# Designing an antibody against the FDX-ACB domain

The target was the FDX-ACB domain of the phenylalanine--tRNA ligase beta subunit from *Bordetella parapertussis*.

Target sequence: SRQPAVVRDLALWVDAKLPAQAMLDTVAAAIARDPQLSVVQDAQVFDVWREKPVAGQTVTEKSLAFRFWLQDTEVTLDEARVADCIARIKDALVAAHNARQR

Starting Fv, with heavy chain (HC) and light chain (LC) each numbered sequentially: VH: QVQLQQSGPRLVRPSQTLSLTCAISGDSSEGGFHFWSWIRQSPSRGLEWLGRTFHSSRGYNDYAVSVKSRITVNPDTSRNQFTLQLNSVTPEDTALYYCARGPHSGDLPNIRFDYWGQGTLVTVSS VL: QSALTQPASVSGSPGQSITISCTGTSSDGVLLNYVSWYQQHPDKAPKVLLYEVSKRPSGVSSRFSGSKSGNTASLTISGLQAEDQADYHCSSVTSSLLVVFGGGTKLTVL

The predicted pose of the binder on its target:
């Protein structure tokens, strides 16, 4: 009945004080406004990495790992289409929150 | 350099639970976290990835379909180790078991296993 | 059977080039752009030779190269040496990020 779901992960470094919900809200907004992202069915933050402080230095960044589920009910998504979706989501997170891949 | 040291029993009876531990030592220059996997090898099936866990253990473990109903992989960050539990074993679970470090969690689907444990041969028989 | 198919064995003479194939299908969800290759000597754990089809980790000889065409990824070993005699495994992931390995290829250097 349904085509298989495609799973992709993305890890980004952001300001340590940024709530994960702010990033998930940005993802939701991007999906709502971009028809090319209509195949993105779900997004979750599944892990957080925080470096231990070193003496005299404040940890300013954290890493968040996202998992995305993509599915089209009628066609199997090809790799280029999936990569484009992930790139568009990454671009939205970069623009809204200065997210970076390190 | 990262080192993976395995421990656990080498003989398990059918229907029991196979349990193995992988202790992690050494230093990684990469920031972030990696996936920690169990992989087994037998003459009849070759290498077979069983599953992986990640840093926070937030329930997003991934398991091979063939063992999904019987497997649990758990991190133990307080002891810097992770474990395999495989329930209801049969002689077909006899294999050489490896733990391995996978790519950073955000690099999937880009797979490589860059550090491996020494291997533990587990025999399942009565 | 694995979703990735390798020949059971290959052989070559010192100095020659040999190629080991790893064949899957895109319809099975196996992502051939993410194939990795492992060398395994007897009684040793596998060692990664290549990842993402053709990328070599630091310390791996340039004699090992990789390529992909259609549904087949290939490992090429140039300038074959006696020490290359080993088992070779390909691996990739499904669209659901599950890992699969090929059946392995025994390379004999004659």
């Amino acid at each position: 009945s349904r085509q298989p779901a495609v799973v992709r992960d993305l890890a980004l470094w952001v300001d340590a004080k940024l709530p994960a919900q702010a990033m998930l809200d940005t993802v939701a907004a991007a999906i709502a406004r971009d028809p090319q992202l209509s195949v993105v069915q779900d997004a979750q933050v599944f892990d957080v990495w925080r470096e231990k402080p070193v003496a005299g230095q404040t940890v300013t960044e954290k890493s968040l790992a996202f998992r995305f589920w993509l599915q089209d009910t009628e066609v199997t998504l090809d790799e280029a289409r999936v990569a484009d979706c992930i790139a568009r989501i990454k671009d939205a997170l970069v623009a809204a929150h200065n997210a970076r891949q390190r | 350099q990262v080192q993976l040291q395995q421990s656990g029993p080498r003989l398990v009876r059918p229907s029991q639970t196979l349990s193995l531990t992988c202790a992690i030592s050494g230093d990684s220059s990469e920031g972030g976290f990696h996936f920690w996997s169990w992989i087994r090898q037998s003459p009849s099936r070759g290498l077979e990835w069983l599953g992986r866990t990640f840093h926070s253990s937030r329930g997003y473990n991934d398991y091979a379909v063939s063992v999904k109903s019987r497997i649990t992989v758990n991190p133990d960050t307080s002891r810097n180790q992770f474990t395999l539990q495989l329930n209801s074993v049969t002689p077909e679970d006899t294999a050489l078991y490896y733990c391995a470090r996978g790519p950073h969690s955000g690099d999937l689907p880009n797979i490589r296993f860059d550090y491996w444990g020494q291997g533990t041969l587990v025999t399942v028989s009565s | 059977q694995s979703a990735l198919t390798q020949p059971a064995s290959v052989s070559g003479s010192p100095g020659q080039s040999i190629t080991i194939s790893c064949t899957g299908t895109s319809s099975d969800g196996v992502l051939l752009n993410y194939v990795s290759w492992y060398q395994q000597h007897p009684d040793k754990a596998p060692k990664v030779l290549l990842y993402e089809v053709s990328k070599r980790p630091s310390g791996v000889s340039s004699r090992f190269s990789g390529s992909k065409s259609g549904n087949t990824a290939s490992l090429t070993i140039s300038g074959l040496q006696a020490e290359d005699q080993a088992d070779y495994h390909c691996s990739s992931v499904t669209s659901s990020l599950l890992v699969v390995f090929g059946g392995g290829t025994k390379l004999t250097v004659l």

All structures and binding outcomes below were predicted by computation rather than measured.

## The CDR loops and the target's strands

In trial 1, HC G32E + HC H55S kept predicted binding about steady. In CDR-H2, serine gave up histidine's packing on target W49 but kept the backbone hydrogen bond to target D47. The CDR-H1 glutamate only grazed target W49. The starting design remained the baseline.

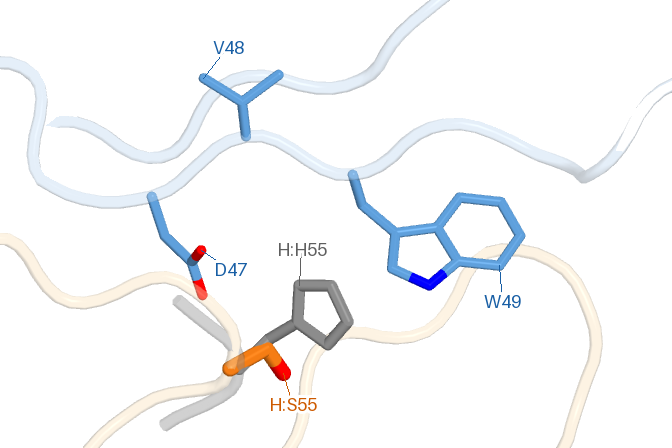
HC H55S is shown near target D47, V48 and W49, with the old side chain gray, the new one orange and target residues blue. Only one of the repeated predictions is pictured each time, with dashes for its possible hydrogen bonds; the text follows the consensus of the predictions, so the two can differ.

Trial 2 set LC Y34R + LC S95N against the baseline, and the variant was predicted to bind much more tightly. In CDR-L3, asparagine preserved the packing on target V6 and the backbone pairing with target V7. It also replaced a backbone hydrogen bond to target R8 with a side-chain one, perhaps helped by its longer reach. The CDR-L1 arginine made no lasting contact, whereas tyrosine had brushed target E79. Both mutations were carried forward.

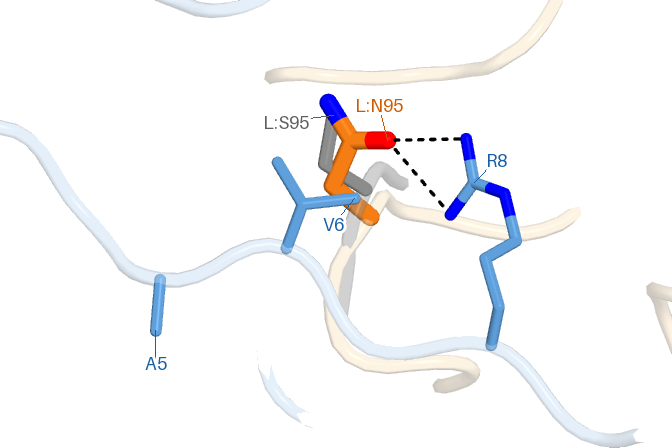
LC S95N is shown with target A5, V6 and R8.

The predicted outcome of trial 3, HC G32V + HC G59Y, was a large loss. These glycines had made glancing contact, HC G32 with target W13 and W49, and HC G59 with target F46. The variant could not be placed reliably, so contacts could not explain the loss.

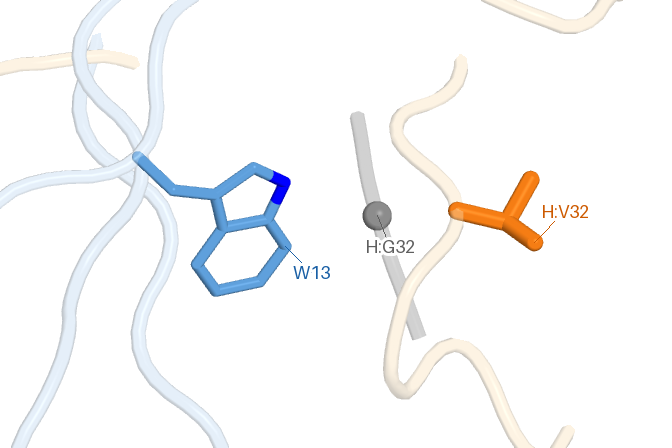
HC G32V is overlaid on the baseline pose near target W13.

## CDR-H3 and its neighbouring loops

In trial 4, HC D107N + HC P109L sharply lowered predicted binding. The aspartate had lightly touched target D9, L10, I86 and Q101, while the proline had no persistent contact in this baseline. No dependable pose emerged, though losing a charge and a rigid proline might have reshaped CDR-H3.

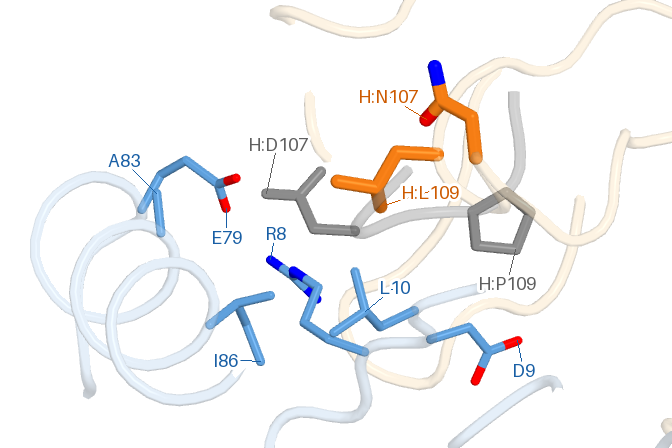
HC D107N + HC P109L is overlaid on the baseline pose near target R8, D9, L10 and I86.

Compared with the baseline, HC H55Y + HC H104G in trial 5 was predicted to bind far more weakly. Glycine removed HC H104's packing and hydrogen bond with target D9. Tyrosine lost HC H55's contacts with target D47 and W49, and neighbouring HC S56 lost its backbone bond to target D47. Either loop's loosened grip could have been responsible.

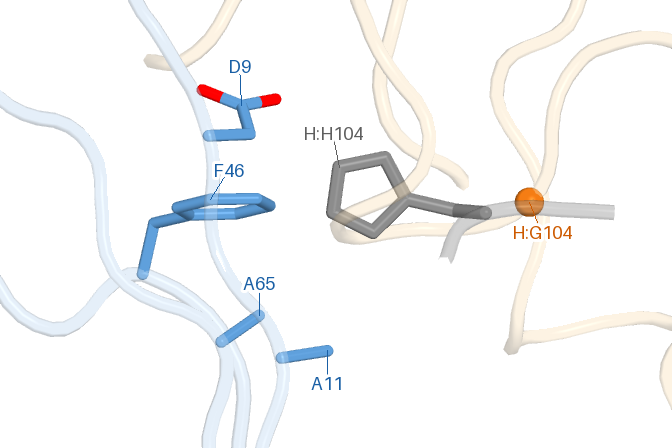
HC H104G is shown with target D9, A11, F46 and A65.

For trial 6, HC L108N + LC S96D, the computed result was essentially a tie. Like leucine, asparagine packed against target R8 and bonded to the backbone of target D9, suggesting that a hydrophobic side chain was unnecessary there. LC position 96 still only skimmed target V7. Neither mutation was retained.

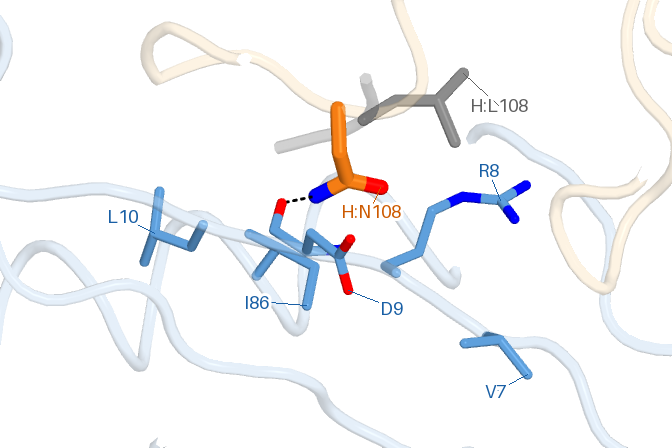
HC L108N is shown with target R8, D9 and L10.

## The aromatic patch and the strand around target D9

In trial 7, HC Y60F + LC R34Y raised predicted binding. In CDR-H2, phenylalanine kept tyrosine's packing on target Q44, F46 and W69 and added target R67. Without its hydroxyl, the ring may have fitted this partly aromatic surface better. Restored LC Y34 again brushed target E79, suggesting that trial 2's arginine was dispensable. This variant became the baseline.

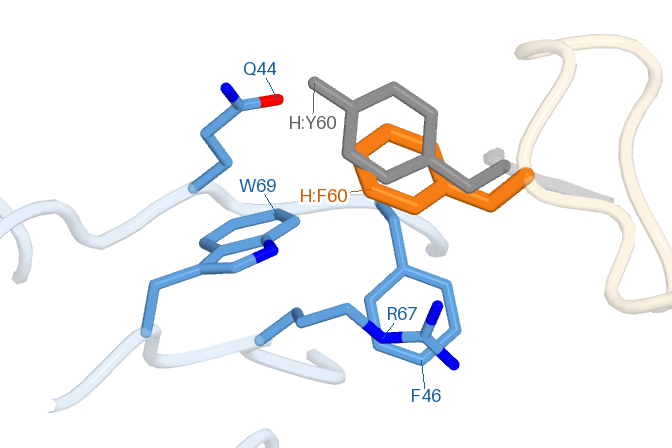
HC Y60F is shown with target Q44, F46, R67 and W69.

Trial 8 compared HC R58G + HC L108Y with the baseline, and the two were predicted to bind about equally. The arginine had only grazed target F46 and D47, leaving little to lose. Tyrosine exchanged leucine's packing and backbone bond with target D9 for packing on target L10. Elsewhere, LC L97 reached target D9, while HC F60 left target Q44 and W69. The baseline stood.

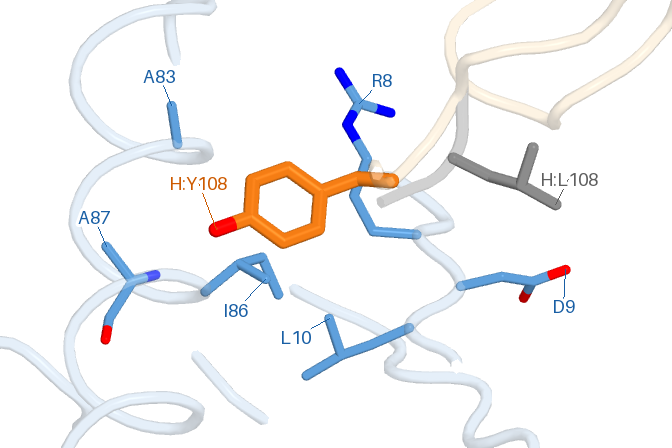
HC L108Y is shown with target D9, L10 and I86.

The modelled outcome of trial 9, HC F60L + HC G106F, was a large loss. Leucine held target F46 and R67 but lost Q44 and W69, plausibly because it lacked the ring's breadth. In CDR-H3, phenylalanine replaced glycine's backbone bond to target A11 with packing alone.

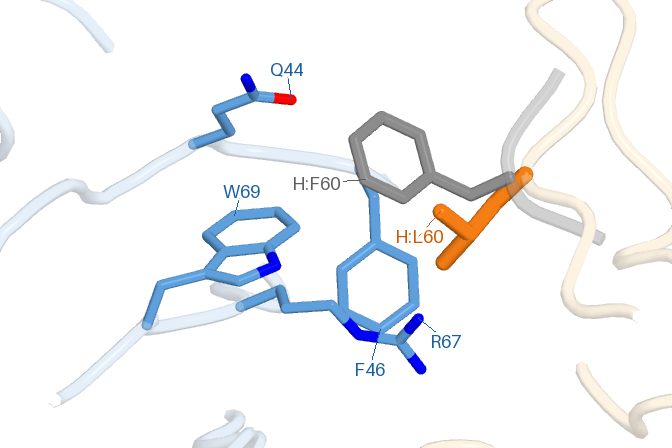
HC F60L is shown with target Q44, F46, R67 and W69.

In trial 10, HC F54Y + HC S105Y greatly reduced predicted binding. HC position 54 still rested on target F46. HC Y105 reached target F46, D47, A65 and R102, where serine had merely brushed target A11. However, HC F33 lost target V48, S63 and L64, suggesting that the added bulk made new contacts at the expense of existing ones.

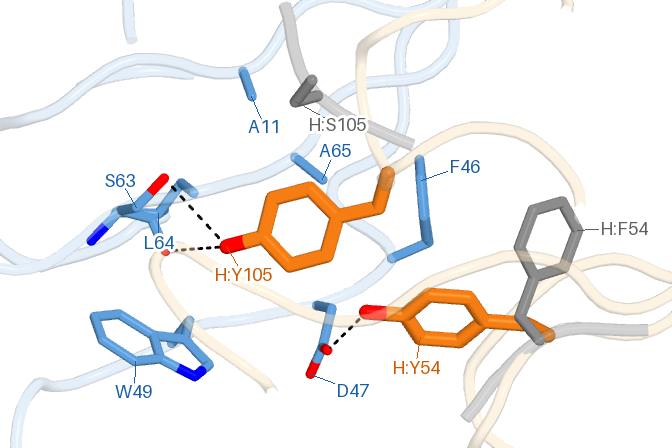
HC F54Y + HC S105Y is shown near target F46, D47 and A65, with the old binder overlaid on the new pose.

Against the baseline, trial 11's HC F33R + LC N95V was predicted to bind much more weakly. The CDR-H1 phenylalanine had covered target A11, D47 to W49 and S63 to A65. Arginine abandoned that surface and sat near target R102, where like charges could repel. Valine kept the contacts with target V6 and V7 but, lacking a polar side chain, bonded to target R8 only through backbone.

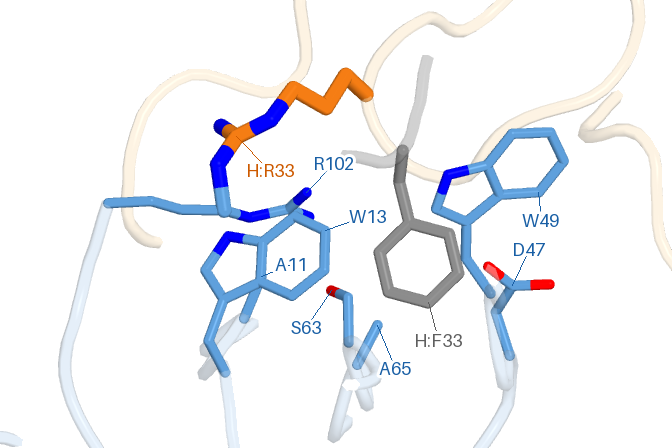
HC F33R is shown with target A11, W49, A65 and R102.

For trial 12, HC F54W + LC L31Y, the prediction was a large loss. Tryptophan added target D47 to the existing packing on F46, and tyrosine pressed against target R8 and E79, which leucine had scarcely reached. Meanwhile, hydrogen bonds from HC L108 to target D9 and from LC N95 to target R8 disappeared. The larger rings may have disturbed the fit along that strand.

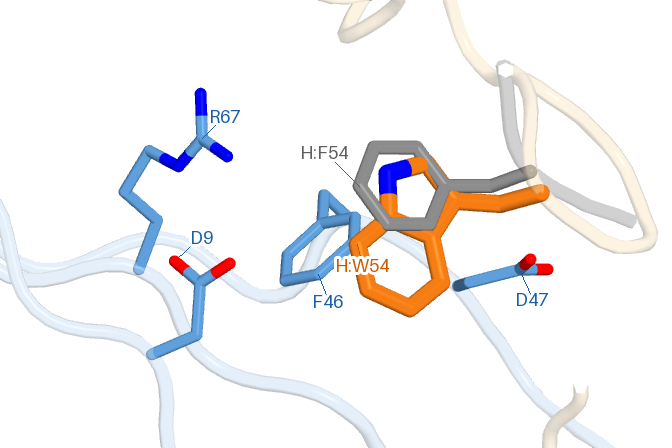
HC F54W is shown with target F46, D47 and R67.

## The loops facing the target's termini

In trial 13, HC G106L + HC P109E lowered predicted binding steeply. Leucine traded glycine's backbone bond to target A11 for packing on target W13 and W49. Glutamate traded proline's packing on target R8 for a hydrogen bond to target Q101. The binder shifted and HC F33 lost part of its footprint, possibly because CDR-H3 had changed shape.

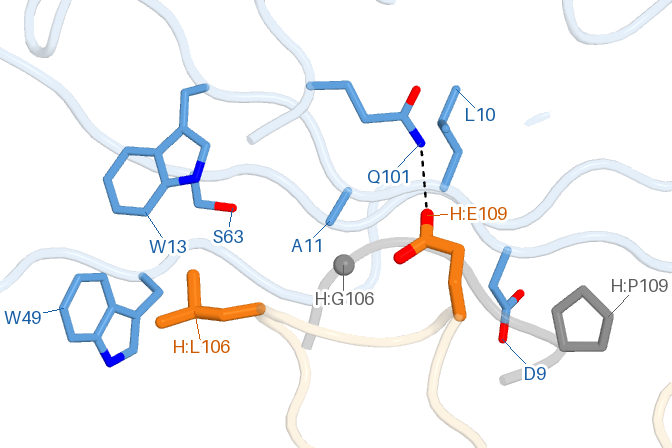
HC G106L + HC P109E is shown near target A11, W13, W49 and Q101, with the old binder overlaid on the new pose.

Trial 14 set HC F35S + LC S96Q against the baseline, and the variant was predicted to bind more tightly. Glutamine hydrogen-bonded to the backbone of target A5, which neither the shorter serine nor trial 6's aspartate had done. HC position 35 had no stable target contact before or after, but the binder moved: HC S105 engaged target F46 and D47, while HC F33 lost some packing. Either mutation could have driven the gain, and both entered the baseline.

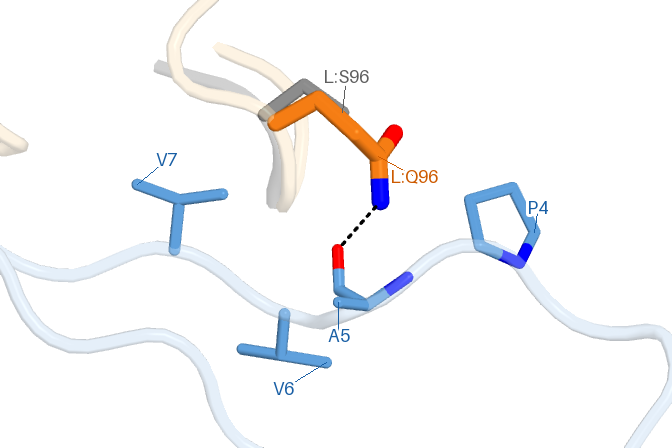
LC S96Q is shown with target P4, A5, V6 and V7.

The computed outcome of trial 15, HC F33Y + HC D107Y, was a large loss. Phenylalanine had lain against target W49, and aspartate had formed a salt bridge with target R102. Neutral tyrosine could not have replaced that charge pair, but without a reliable pose the cause remained uncertain.

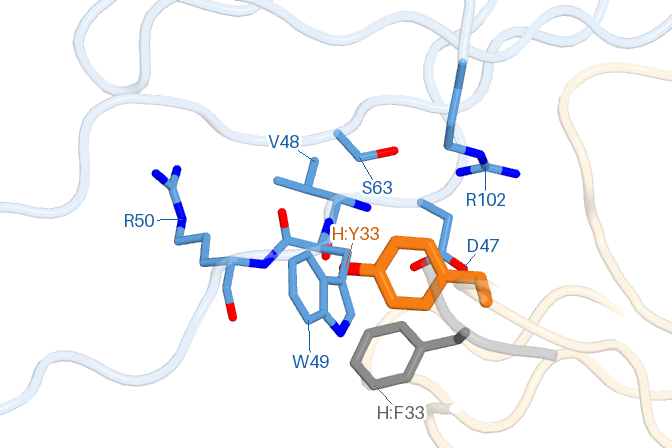
HC F33Y is overlaid on the baseline pose near target W49, S63 and R102.

In trial 16, HC R58E + HC G106H lowered predicted binding. HC position 58 stayed out of steady contact. Histidine hydrogen-bonded to target W13 and the backbone of target A11, where glycine had made only light contacts. Adjacent HC S105 lost its bonds to target D47 and R102, perhaps the price of accommodating the ring. The baseline was kept.

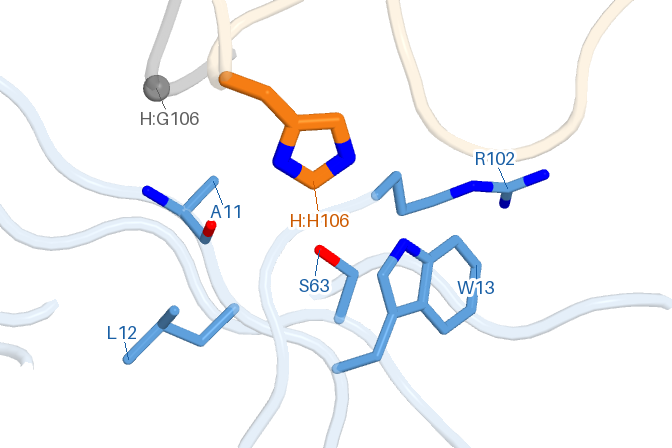
HC G106H is shown near target A11, W13 and R102, with the old binder overlaid on the new pose.

## The whole interface

The best design came from trial 14 and was predicted to bind far more tightly than the start. It carried HC F35S + HC Y60F + LC S95N + LC S96Q.

Final sequence: VH: QVQLQQSGPRLVRPSQTLSLTCAISGDSSEGGFHSWSWIRQSPSRGLEWLGRTFHSSRGFNDYAVSVKSRITVNPDTSRNQFTLQLNSVTPEDTALYYCARGPHSGDLPNIRFDYWGQGTLVTVSS VL: QSALTQPASVSGSPGQSITISCTGTSSDGVLLNYVSWYQQHPDKAPKVLLYEVSKRPSGVSSRFSGSKSGNTASLTISGLQAEDQADYHCSSVTNQLLVVFGGGTKLTVL

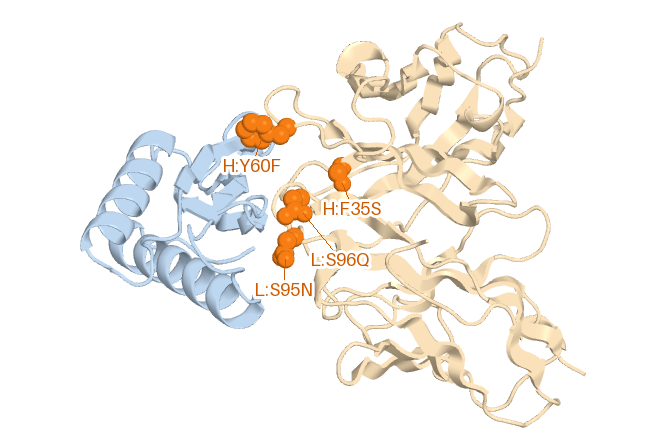
The final complex is shown with the target pale blue, the binder pale orange and side chains that differ from the start as orange spheres.

Because mutations came in pairs, individual preferences remained inferences. The predictions favored phenylalanine at HC 33 against target W49, at HC 54 against target F46, and at HC 60 across target Q44, F46, R67 and W69. Along target A5 to R8, they favored the hydrogen-bonding amides LC N95 and LC Q96, the latter paired with a small serine at HC 35. The best design also kept HC S105 bonded to target D47, and acidic HC D62 and HC D107 opposite target R67 and R102, respectively.

HC 108 tolerated substitution, but the predictions disfavored variants that enlarged HC F54, HC S105 or HC G106, replaced HC H104 or HC P109, or brought positive charge near target R102. Overall, they favored a compact CDR-H3 tip and preserved hydrogen bonds over extra contacts made with bulky side chains.